The surface covered by this nanobody lay on a Sigma-70-like protein from Nocardia, represented here by a sequence that may be a single domain. It comprised several strands, neighbouring loops, and the end of a helix near the C-terminus.

Target sequence: MIYESNRSITSSITFEWADCLPGREEPAWELSWRPEPLLTREQARAAMELTEWCSGGAEPGKRAEEIAAELGTTVQHVMAVLHQRMLERGRP

Starting nanobody: QVQLVESGGGLVQVGGSLRLSCVVSGSDIDNSLMGWYRQAPGKRREMVADIYSADSPFYAGSVKGRFTISRDNAKKTSYLQMNNVKPEDTGVYYCRLGQLENYWGQGTQVTVSS

All structures and effects described here came from calculation, and none was measured in an experiment. Each mutant was made from the best design so far, called the incumbent, and compared with it. Numbering runs sequentially along each chain, without an antibody scheme, and residues belong to the nanobody unless assigned to the target.

## Mutant 1: D50E

D50E lengthened an acidic side chain in CDR2. The starting design could not be placed reliably on the target, so the aspartate had no known partner. Predicted affinity fell. The mutant's placement was also uncertain, leaving no structural explanation.

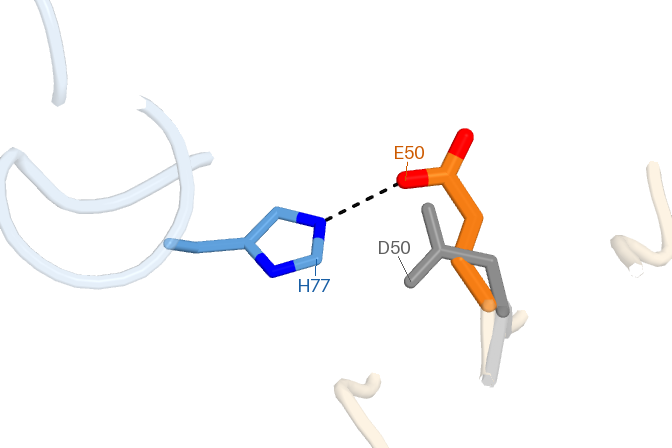
D50E is shown near target H77, with the old side chain gray, the new one orange and the target residue blue. Here and below, any dashes link polar atoms that lie close in one sampled model; the discussion ignores those that don't recur across predictions.

## Mutant 2: F58D

F58D exchanged a CDR2 aromatic ring, whose contacts were likewise unknown, for a small acid. The calculation disfavored it. No dependable binding arrangement emerged to suggest why, and the starting design remained the incumbent.

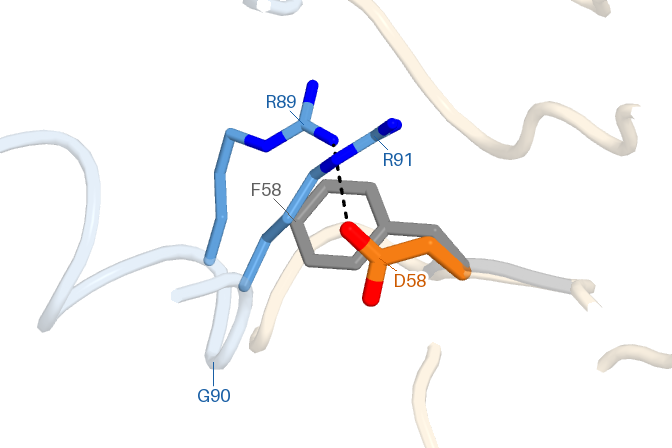
F58D is shown with target R89, G90 and R91.

## Mutant 3: L33Y

In CDR1, L33Y replaced a leucine with no assignable partner. The modelled interaction got stronger, and this mutant became the incumbent. The nanobody now took up a defined position, with Y33 against target F15. Contact between the two rings may have helped it settle.

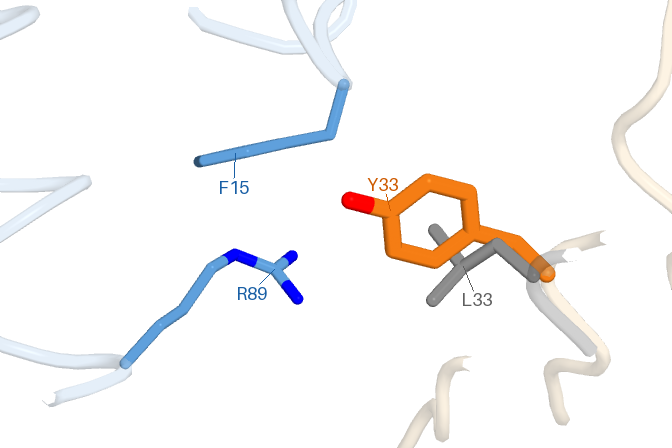
L33Y appears beside target F15 and R89.

## Mutant 4: R96A

R96A truncated a CDR3 arginine that lay against target W17. Predicted affinity fell sharply, and the complex could no longer be modelled with confidence. Arginine can spread its long side chain across a tryptophan ring, which alanine was probably too short to reach.

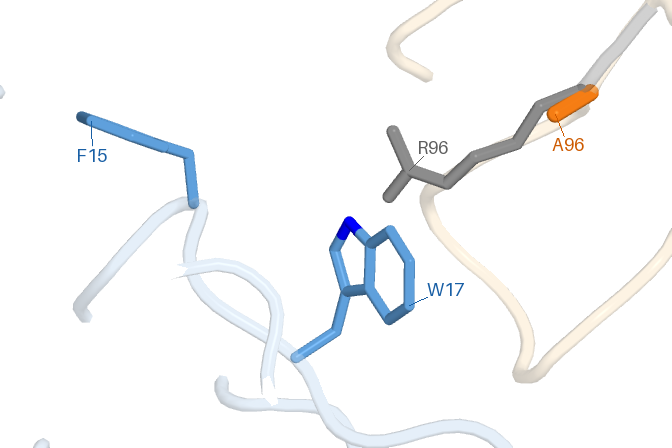
R96A is overlaid near target F15 and W17.

## Mutant 5: L100I

L100I moved the side-chain branch of a CDR3 residue that touched target Y3 and made a backbone hydrogen bond to target T10. Predicted affinity was essentially unchanged, so leucine stayed. Isoleucine kept both contacts, although framework R44 no longer packed against target E36. Either hydrophobic isomer apparently suited the site.

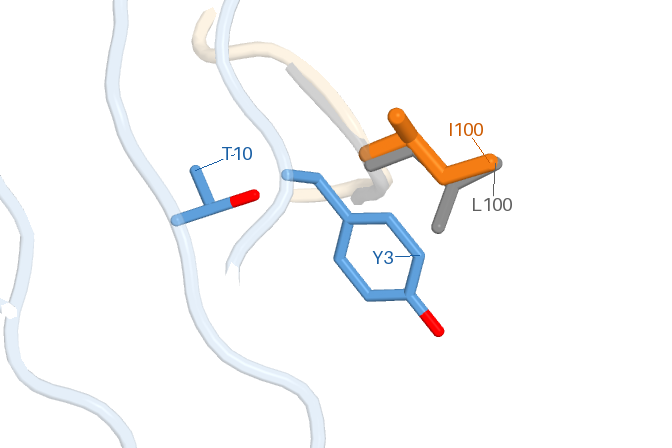
L100I is drawn with target Y3 and T10.

## Mutant 6: Y33T

Y33T replaced the ring resting on target F15 with a small polar group. The mutant was predicted to bind much more tightly and became the incumbent.

T33 only grazed target R91, but D50 now packed against target R89, and Y52 against target R91. R44 gained a hydrogen bond to the backbone of target P35, while E101 lost contact with target S5. Removing the bulky ring may have let CDR2 close on the target's C-terminal arginines.

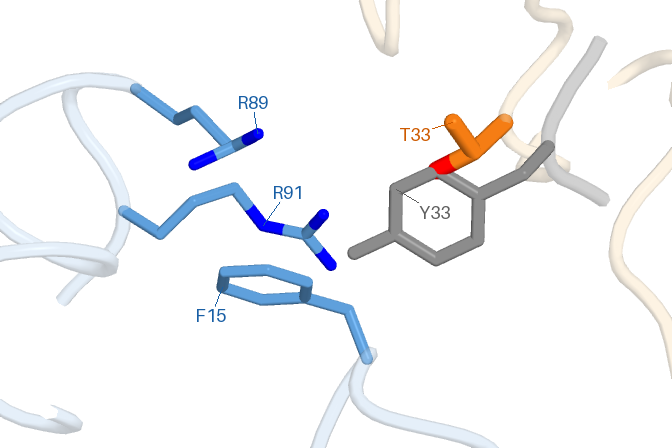
Y33T is shown among target F15, R89 and R91.

## Mutant 7: D50N

D50N neutralized the aspartate that lay against target R89 and formed a salt bridge with it. The modelled interaction got weaker.

The nanobody shifted, bringing N50 and M47 against target F15 and giving Y37 a hydrogen bond to target W17. R44 traded its hydrogen bond to target P35 for packing and left target L38, while Y52 left target R91. Since asparagine is close to aspartate in size, the missing charge was the likely cause.

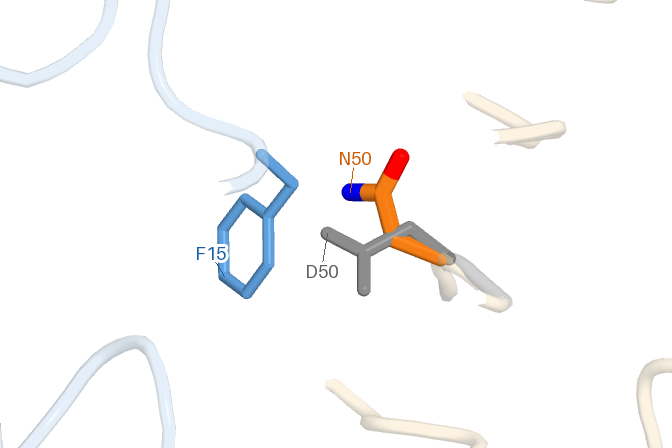
D50N is overlaid beside target F15.

## Mutant 8: T33Y, D50T and R96D

T33Y restored tyrosine where threonine had brushed target R91, D50T removed the acid paired with target R89, and R96D reversed the charge lying on target W17. The calculation strongly disfavored the combination and found no reliable placement. Losing the salt bridge and the cover over the tryptophan could both have mattered, but their effects could not be separated.

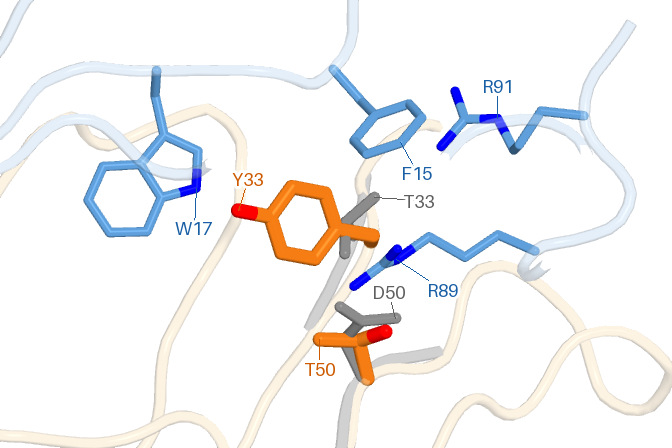
T33Y and D50T are overlaid with target F15, W17, R89 and R91.

## Mutant 9: N102A

N102A shortened a CDR3 residue that packed against target S8 and W17, hydrogen-bonded to target D19, and made a backbone hydrogen bond to target S8. Predicted affinity dropped steeply, and the nanobody's position became uncertain. Alanine retains the backbone groups, so the loss probably lay in side-chain packing, polar bonding or both.

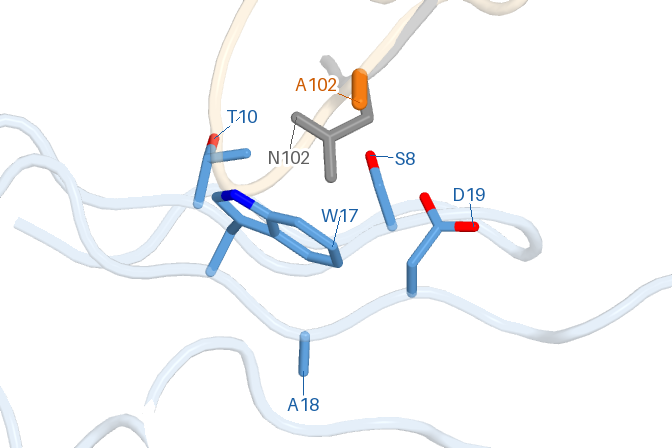
N102A is overlaid among target S8, T10, W17 and D19.

## Mutant 10: G98A

G98A added a methyl group to a CDR3 glycine that had no consistent contact with the target. The modelled interaction became much weaker. Alanine found no steady partner either; elsewhere, E101 regained target S5 and D50 lost its packing against target R89. Glycine may have permitted a loop shape that alanine strained.

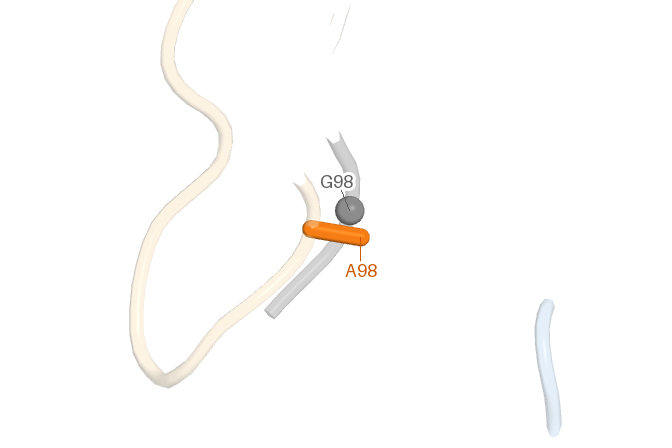
G98A is shown with no target residue close enough to draw.

## Mutant 11: S56R

S56R put a long cationic side chain in place of a CDR2 serine that scarcely reached target R89. The mutant was predicted to bind more weakly. R56 lay against target G90 and hydrogen-bonded to its backbone, while Y52 moved from target R91 to target P92. The new bond perhaps failed to repay that displacement.

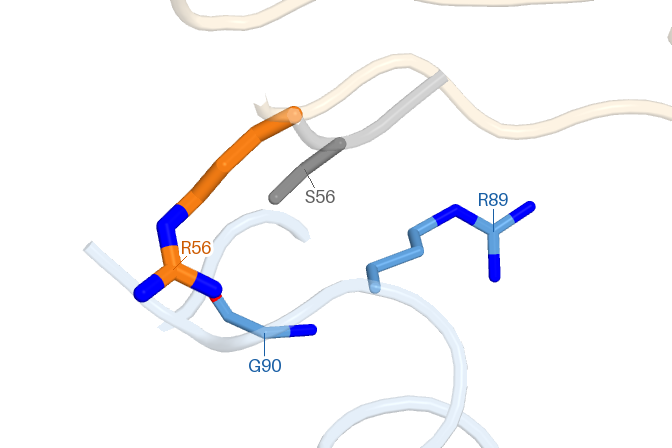
S56R appears with target R89 and G90.

## Mutant 12: S56G

S56G removed the side chain of the same serine at the edge of target R89. A large fall in predicted affinity followed. Glycine still skimmed that arginine, but D50 no longer packed against it. Added flexibility may have unsettled CDR2, and serine was retained.

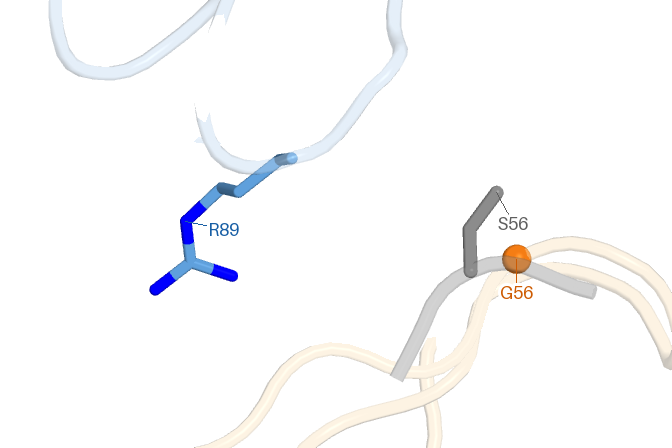
S56G is drawn beside target R89.

## Mutant 13: T33Q, R96W and N102I

T33Q lengthened the residue grazing target R91, R96W replaced the arginine on target W17, and N102I replaced the asparagine touching target S8, W17 and D19. Predicted affinity rose, and all three edits passed into the incumbent.

Q33 hydrogen-bonded to target R91, and W96 lay against target W17. I102 gave up the bond to target D19 but kept the other contacts and added packing against target T10. Elsewhere, R45 met target L21 and E101 met target S5. Better nonpolar cover of the strands and the longer reach of glutamine were plausible contributors, although no single edit could be credited.

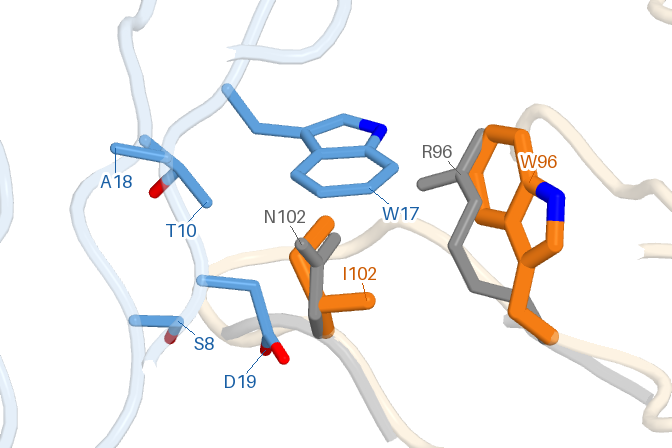
N102I and R96W are shown with target S8, T10, W17 and D19.

## Mutant 14: Y52V

Y52V substituted a short branched side chain for the CDR2 ring resting on target R91. This was heavily disfavored by the calculation, and no trustworthy arrangement remained. Valine probably could not supply the broad face that tyrosine offered the arginine.

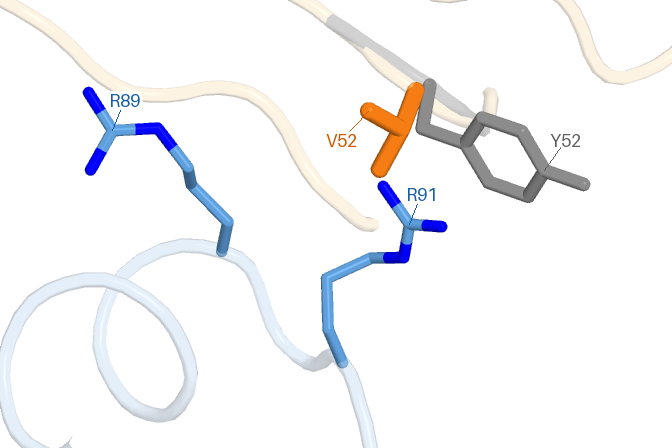
Y52V is overlaid near target R89 and R91.

## Mutant 15: F58H

F58H introduced a smaller, more polar ring where phenylalanine lay across target E88 and R89. The mutant was predicted to bind far more weakly and could not be positioned with confidence. The aliphatic stems of those charged helix residues may have needed a more hydrophobic partner.

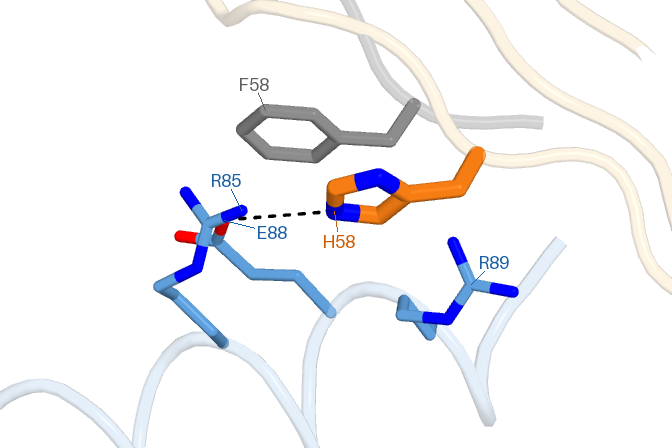
F58H is overlaid beside target R85, E88 and R89.

## Mutant 16: D50S, Y52F and I102V

D50S removed the charge facing target R89, Y52F took the hydroxyl from the ring on target R91, and I102V trimmed the side chain against target S8, T10 and W17. The modelled interaction weakened greatly, leaving the geometry unresolved and the incumbent in place. D50N had made the salt bridge a reasonable suspect, but none of these three edits was tested alone.

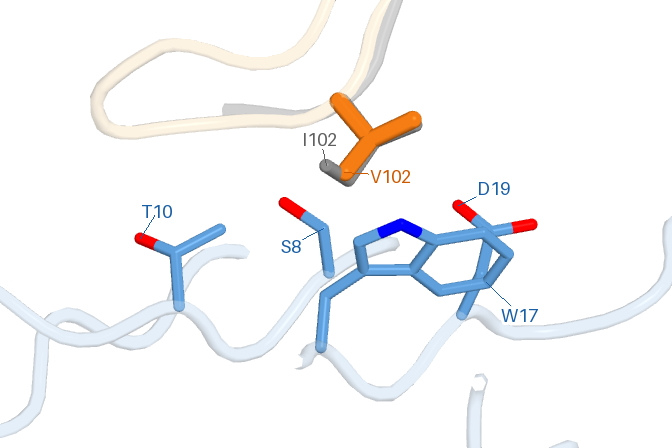
I102V is overlaid among target S8, T10, W17 and D19.

## What the predictions favored

The best design was mutant 13, which differed from the start by L33Q, R96W and N102I. It was predicted to bind far more tightly than the starting nanobody, through a confidently modelled interface.

Final nanobody: QVQLVESGGGLVQVGGSLRLSCVVSGSDIDNSQMGWYRQAPGKRREMVADIYSADSPFYAGSVKGRFTISRDNAKKTSYLQMNNVKPEDTGVYYCWLGQLEIYWGQGTQVTVSS

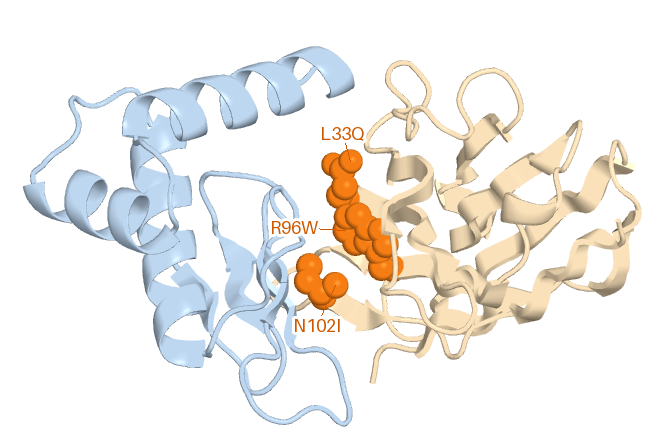
The whole complex shows the target in pale blue and the nanobody in pale orange, with side chains changed from the start as orange spheres.

On the target's strands, the predictions favored substantial side chains around target W17, supplied by Y37, W96, I102 and W104. Positions 100 and 102 made backbone hydrogen bonds to target T10 and S8, and either leucine or isoleucine served at 100. Framework arginines complemented the acidic residues, with salt bridges from R44 to target E30 and E36 and from R45 to target D19 and E30, although no framework position was varied.

At the target's C-terminal end, the favored pattern was aspartate at 50 for target R89, phenylalanine at 58 across target E88 and R89, and tyrosine at 52 against target R91. Position 33 did best with a polar, nonaromatic residue: threonine, or glutamine alongside the two CDR3 edits.

The calculations argued against alanine at 96 or 102, neutralizing D50, and shrinking the aromatic side chains of CDR2. They also favored keeping S56 and G98, which made little or no contact but probably shaped the loops that did.